# Editing a Minibinder Against a Burkholderiales HPt Domain

The target was an HPt domain-containing protein from Burkholderiales, possibly just one domain of it.

Target sequence: MHYDPREALERIDNDTDLLAMLIKVFIKECPNYIGKLQTACDRQDLSALGDAAHNVKGASAAIGFEDCRSLAEELEVTCRQSGVKSISHFENSTARLIEILNTCETPLNDWAKKNRA

Starting 92-residue minibinder: NNSLNAGGFKDTDQQMDILIVIVNAIATGSPDSPKNIEDEAAKVEDKELRDLLLELAEVFRKGYEEGKTVDETEKDIYSVASKIVRVIIRMQ

The target's site was mostly helical, combining hydrophobic I12, L18, M21 and V25, small G58 and A59, and charged residues such as R11, D15 and E29. The binder met it with helices 1 and 4. All structures and outcomes came from computational prediction, with nothing measured in a lab.

## Round 1

The edit R86->K changed a helix 4 arginine that formed a salt bridge with target D15. The variant ranked better and became the current lead. K86 made no lasting contact with the target, so the contacts did not explain the gain.

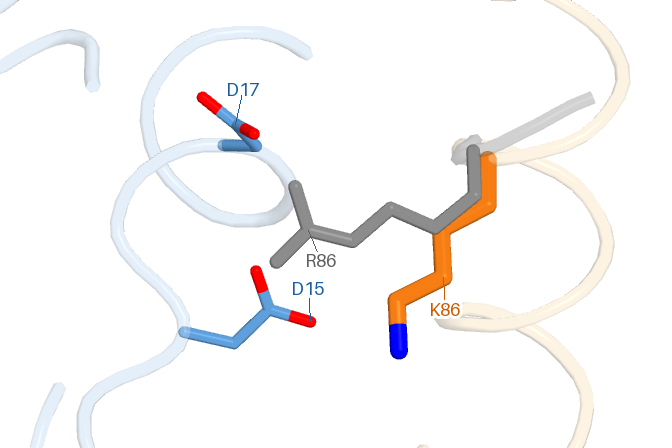
R86->K near target D15 and D17, with the old side chain gray, the new one orange and target residues blue. Dashes in these pictures mark polar contacts in a single prediction; a bond that most other predictions lack is treated as absent in the text.

## Round 2

E74->K reversed the charge of a helix 4 glutamate paired with target R11. This was predicted to destabilize the complex greatly. K74 placed a positive charge beside that arginine, probably turning attraction into repulsion.

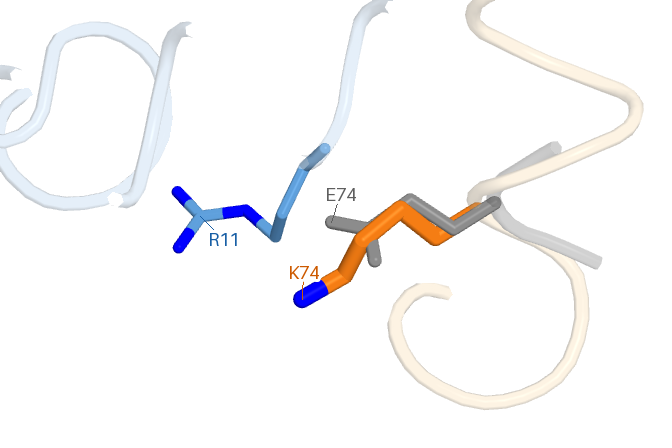
E74->K beside target R11.

## Round 3

M16->Q, Y78->F and A81->P came together. Binder M16 had rested against target K24, V25 and K28, Y78 against target I12, and A81 lightly against target L18. The variant ranked far worse and could not be placed reliably. Proline may have disrupted helix 4, though no edit was tested alone.

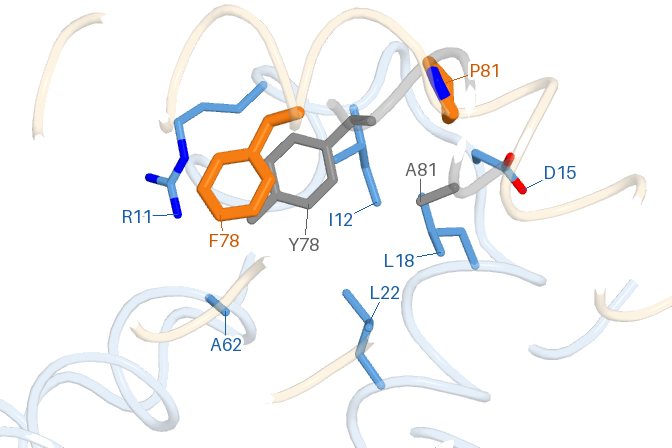
Y78->F and A81->P laid onto the earlier pose, near target I12 and L18.

## Round 4

L19->V shortened a helix 1 leucine lying against target M21 and V25. The edit was expected to hurt badly. V19 kept the same partners, but binder I89 lost target M21. Valine, smaller and less suited to helices, probably filled this hydrophobic patch less well.

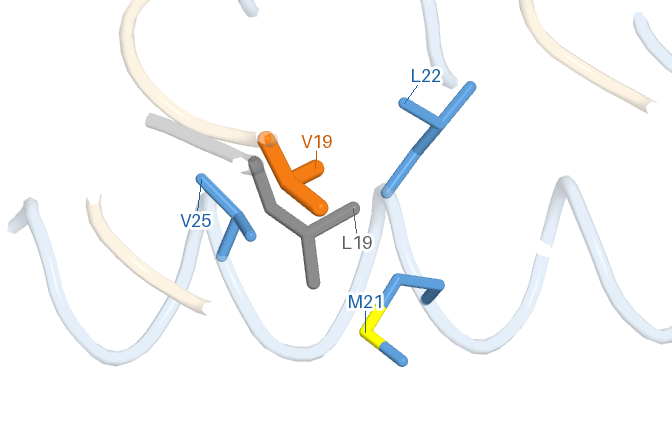
L19->V with target M21, L22 and V25.

## Round 5

This round combined L19->I, N24->D, A27->F and E74->I. Binder L19 had contacted target M21 and V25, N24 had grazed target N55, A27 had sat against target G58 and A59, and E74 had paired with target R11. The result ranked far worse, with no dependable binding arrangement. Crowding by phenylalanine and removal of the salt bridge were both plausible causes.

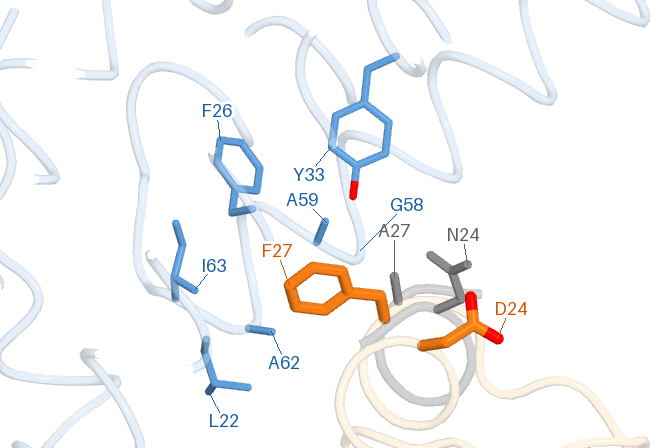
A27->F and N24->D near target Y33, G58 and A59.

## Round 6

V23->I, E74->T and Y78->H altered residues that met target V25, R11 and I12, respectively. Strong destabilization was predicted. Although I23 additionally reached target L22 and F26, T74 only brushed target R11, and binder T28 lost target H54 and N55. The missing salt bridge may have outweighed any added packing.

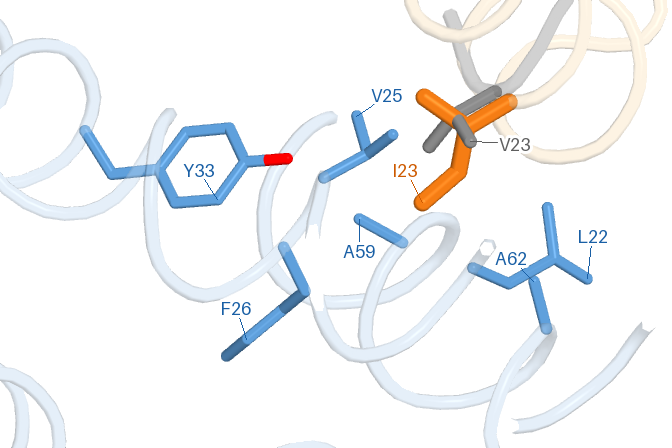
V23->I among target L22, V25 and F26.

## Round 7

The edits were I20->T, E74->P, A81->S and I89->L. Binder I20 had touched target E29, E74 had bridged to target R11, A81 had skimmed target L18, and I89 had met target D17 and M21. Together they ranked far worse. T20 and L89 kept those partners and S81 settled against target L18, but P74 lost the salt bridge and may also have distorted helix 4.

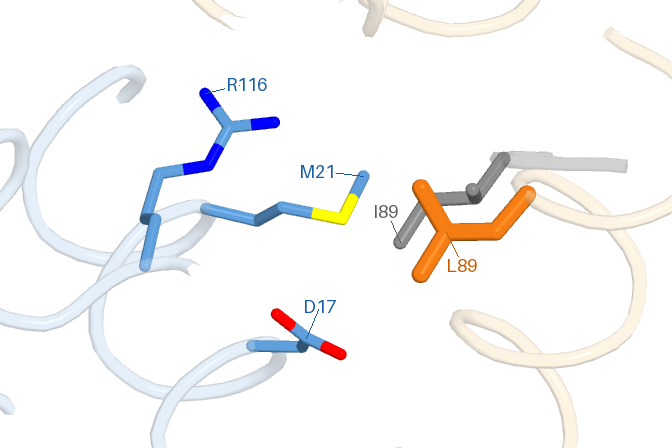
I89->L with target D17, M21 and R116.

## Round 8

L4->N and D11->V changed loop residues without stable target contacts, while N24->Q changed one that grazed target N55. The set was predicted to stabilize the complex and was carried forward. V11 now lay against target M21, and binder F9 gained target A20 and M21. N4 remained free, and Q24 just reached target E29. Hydrophobic cover from the loop likely helped, though no single edit could be credited.

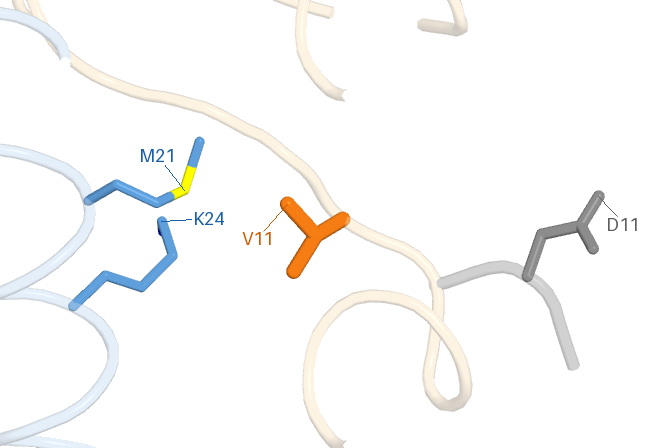
D11->V near target M21 and K24, with the old binder laid onto the new pose.

## Round 9

Next came A6->L, L19->I, A27->P and V85->A. Binder A6 had no regular partner, L19 met target M21 and V25, A27 met target G58 and A59, and V85 met target L18 and M21. The combination was expected to hurt severely, and its placement was uncertain. Proline in helix 1 or reduced hydrophobic bulk at binder position 85 could have been responsible.

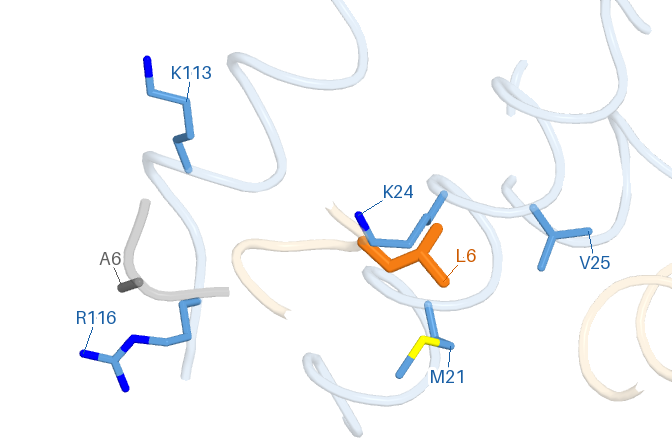
A6->L laid onto the earlier pose, near target K24, K113 and R116.

## Round 10

Q24->M, A81->I and I88->V replaced residues in marginal contact with target E29, L18 and M21, respectively. This variant ranked far below the current lead. M24 now grazed target Y33, the other two kept their faint contacts, and binder T28 lost target N55. These modest shifts did not clearly explain so large a drop.

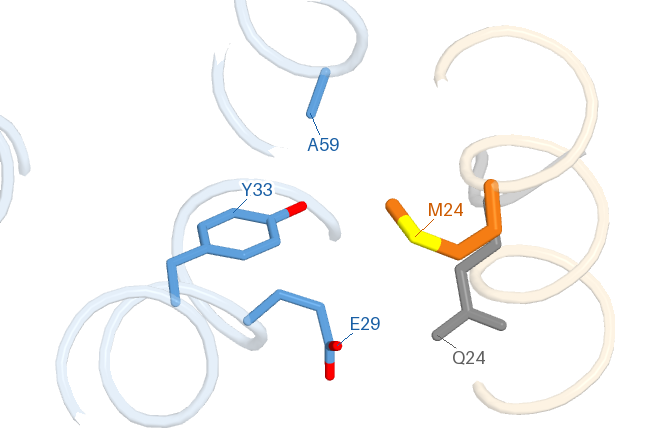
Q24->M with target E29, Y33 and A59.

## Round 11

M16->L accompanied E74->T and Y78->H. Binder M16 had spanned target K24, V25 and K28, E74 had paired with target R11, and Y78 had covered target I12 and L18. The trio was predicted to destabilize the complex sharply. L16 retained only target K28, H78 retained only target I12, and the salt bridge vanished, suggesting that losses on both helices added up.

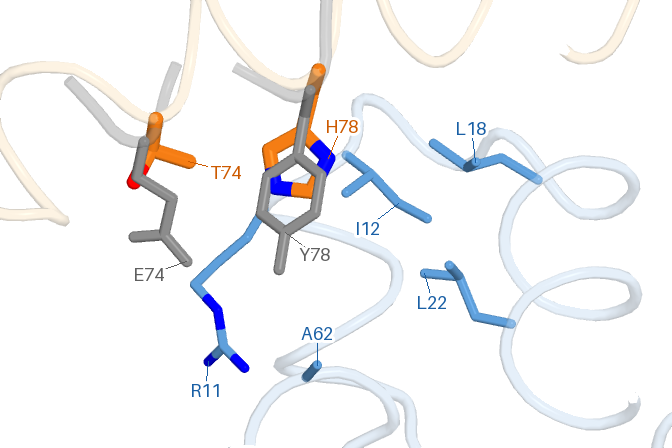
Y78->H and E74->T near target R11, I12 and L18.

## Round 12

N4->I, N5->F and F9->L all fell in the binder's opening loop. N4 had been free, N5 had brushed target K113, and F9 had contacted target D17, A20, M21 and K24. The ranking hardly moved, and the current lead stayed. L9 packed only against target M21 but kept a backbone hydrogen bond to target K24. New packing between F5 and that lysine perhaps compensated.

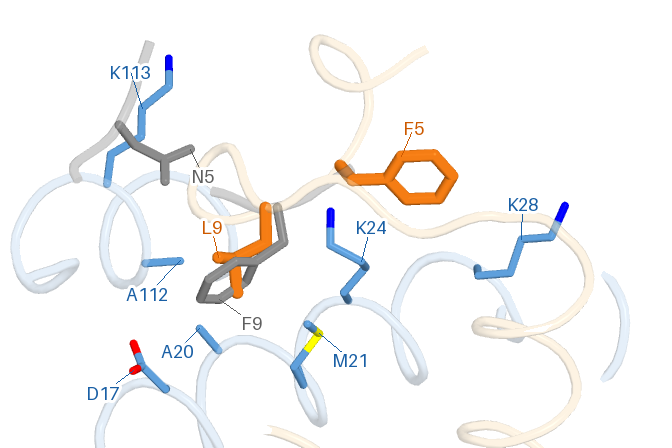
F9->L and N5->F near target A20, M21 and K24.

## Round 13

This round made N5->L, L19->T, I20->V and Q24->L. Binder N5 had skimmed target K113, L19 had covered target M21 and V25, and I20 and, faintly, Q24 had touched target E29. The design ranked far worse. V20 gained target V25, but T19 lost it, and binder V11 lost target M21. A small polar threonine probably suited this hydrophobic patch poorly.

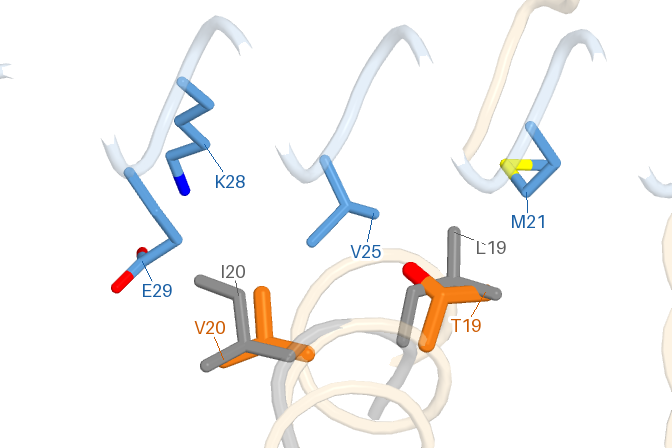
I20->V and L19->T with target M21, V25 and E29.

## Round 14

M16->E, A27->K and I89->R each introduced a charge. Binder M16 had lain along target K24, V25 and K28, A27 against target G58 and A59, and I89 against target D17 and M21. The edits were expected to hurt greatly, and no trustworthy pose emerged. Despite some opposite charges nearby, burying charged groups may have cost too much.

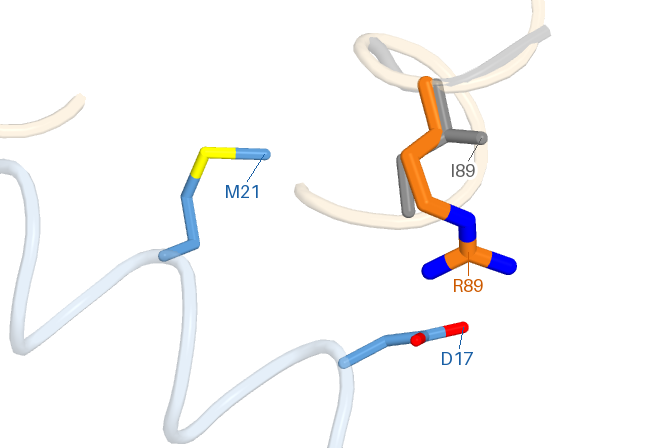
I89->R laid onto the earlier pose, beside target D17 and M21.

## Round 15

K35->Q and Y64->Q changed residues in helices 2 and 3 with no consistent target partner. Alongside them, A81->L replaced a light contact with target L18, and S82->A replaced a hydrogen bond partner of target D15. The variant ranked better and became the current lead. L81 rested against target L18, while A82 grazed target D15 and L18. Fuller hydrophobic packing may have outweighed the lost hydrogen bond, but the edits were not separated.

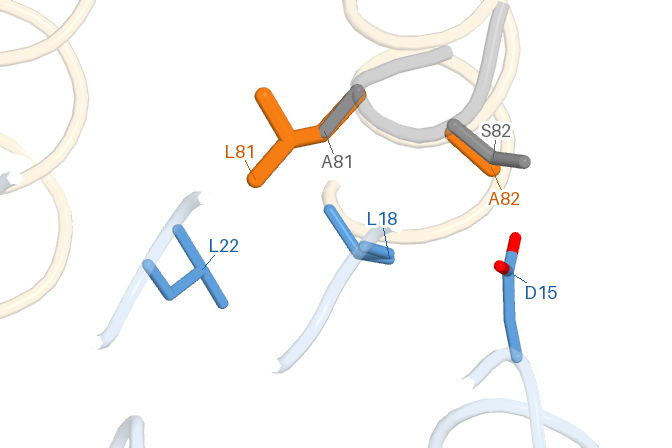
S82->A and A81->L with target D15, L18 and L22.

## Round 16

G7->N changed a loop glycine with a backbone hydrogen bond to target R116. Predicted stability was essentially unchanged, and the edit was not kept. N7 instead hydrogen-bonded to the backbone of target A20 and leaned on target K24 and A112, apparently an even trade.

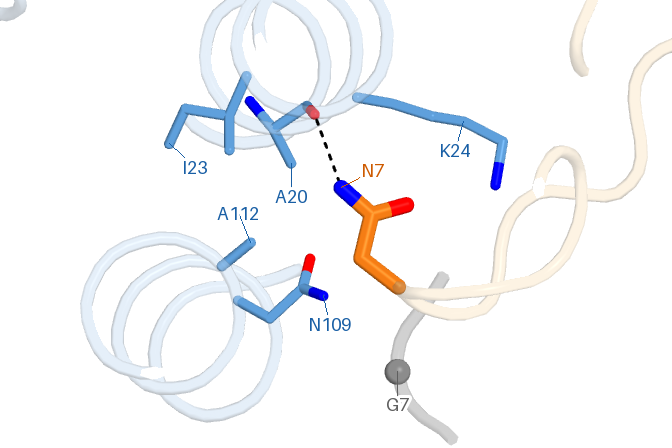
G7->N near target A20, K24 and A112, with the old binder laid onto the new pose.

## Round 17

G7->Q, V85->M and K86->D were combined. Binder G7 had hydrogen-bonded to target R116, V85 had contacted target L18 and M21, and K86 had just reached target D15. A large destabilization was predicted. The binder shifted, leaving Q7 unpartnered, M85 against target L22 and D86 brushing target N55. Methionine's length, or repulsion between the new aspartate and target D15, may have displaced it.

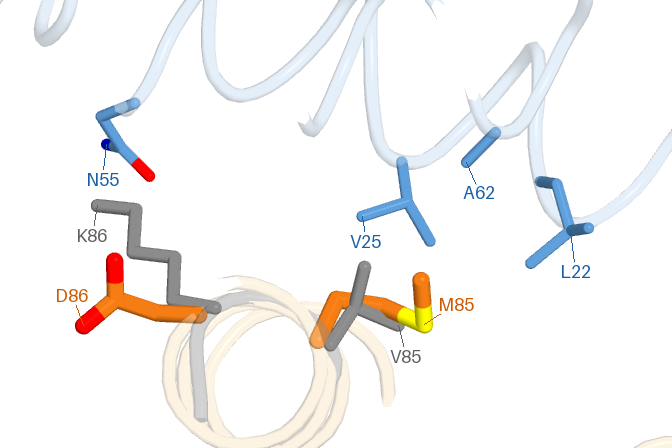
V85->M and K86->D near target L22 and N55, with the old binder laid onto the new pose.

## Round 18

I89->L changed a helix 4 residue then resting against target D17. It was expected neither to help nor to hurt, and was not adopted. L89 met target M21 instead, suggesting that either similarly sized hydrophobic side chain fitted here.

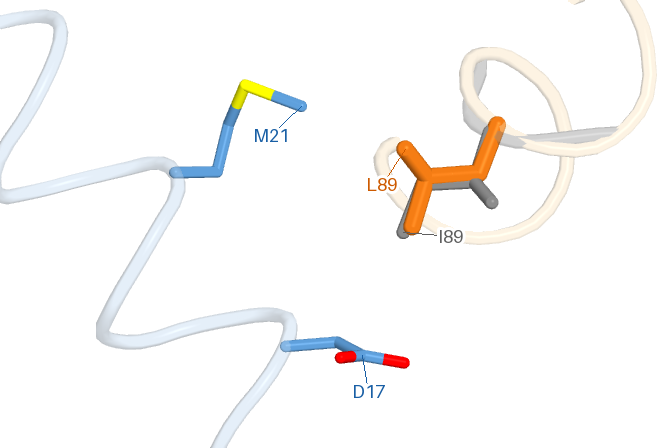
I89->L beside target D17 and M21.

## The best design

The lead from round 15 was best overall, ranking far better than the start with a confidently predicted interface. It carried L4->N, D11->V, N24->Q, K35->Q, Y64->Q, A81->L, S82->A and R86->K.

Final sequence: NNSNNAGGFKVTDQQMDILIVIVQAIATGSPDSPQNIEDEAAKVEDKELRDLLLELAEVFRKGQEEGKTVDETEKDIYSVLAKIVKVIIRMQ

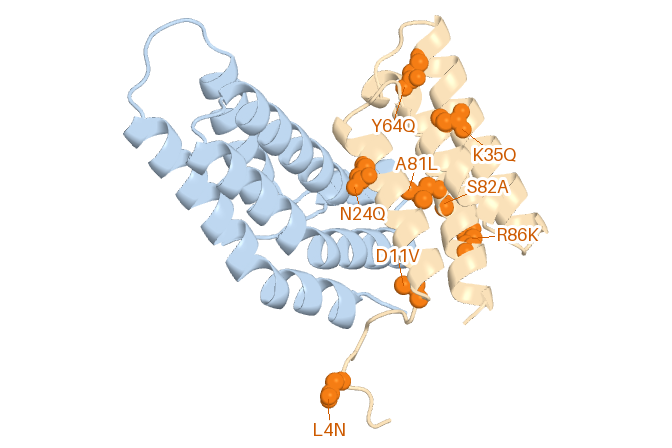
The final complex, with the target pale blue, the binder pale orange and side chains that differ from the start as orange spheres.

## What this target wants from a binder

The predictions favored hydrophobic cover over target I12, L18, M21 and V25. The binder supplied it through M16, L19 and V23 on helix 1, Y78, L81 and V85 on helix 4, and F9 and V11 in the loop. Single edits gave the clearest preferences at binder positions: leucine over valine at 19, lysine over arginine at 86, either isoleucine or leucine at 89, and glutamate over lysine at 74, opposite target R11.

Every variant that gave up that salt bridge ranked far worse. With less certainty, because the edits came in groups, the predictions also favored keeping binder A27 small against target G58 and A59, and avoiding prolines in the contacting helices and polar or charged replacements at binder positions 16 and 19.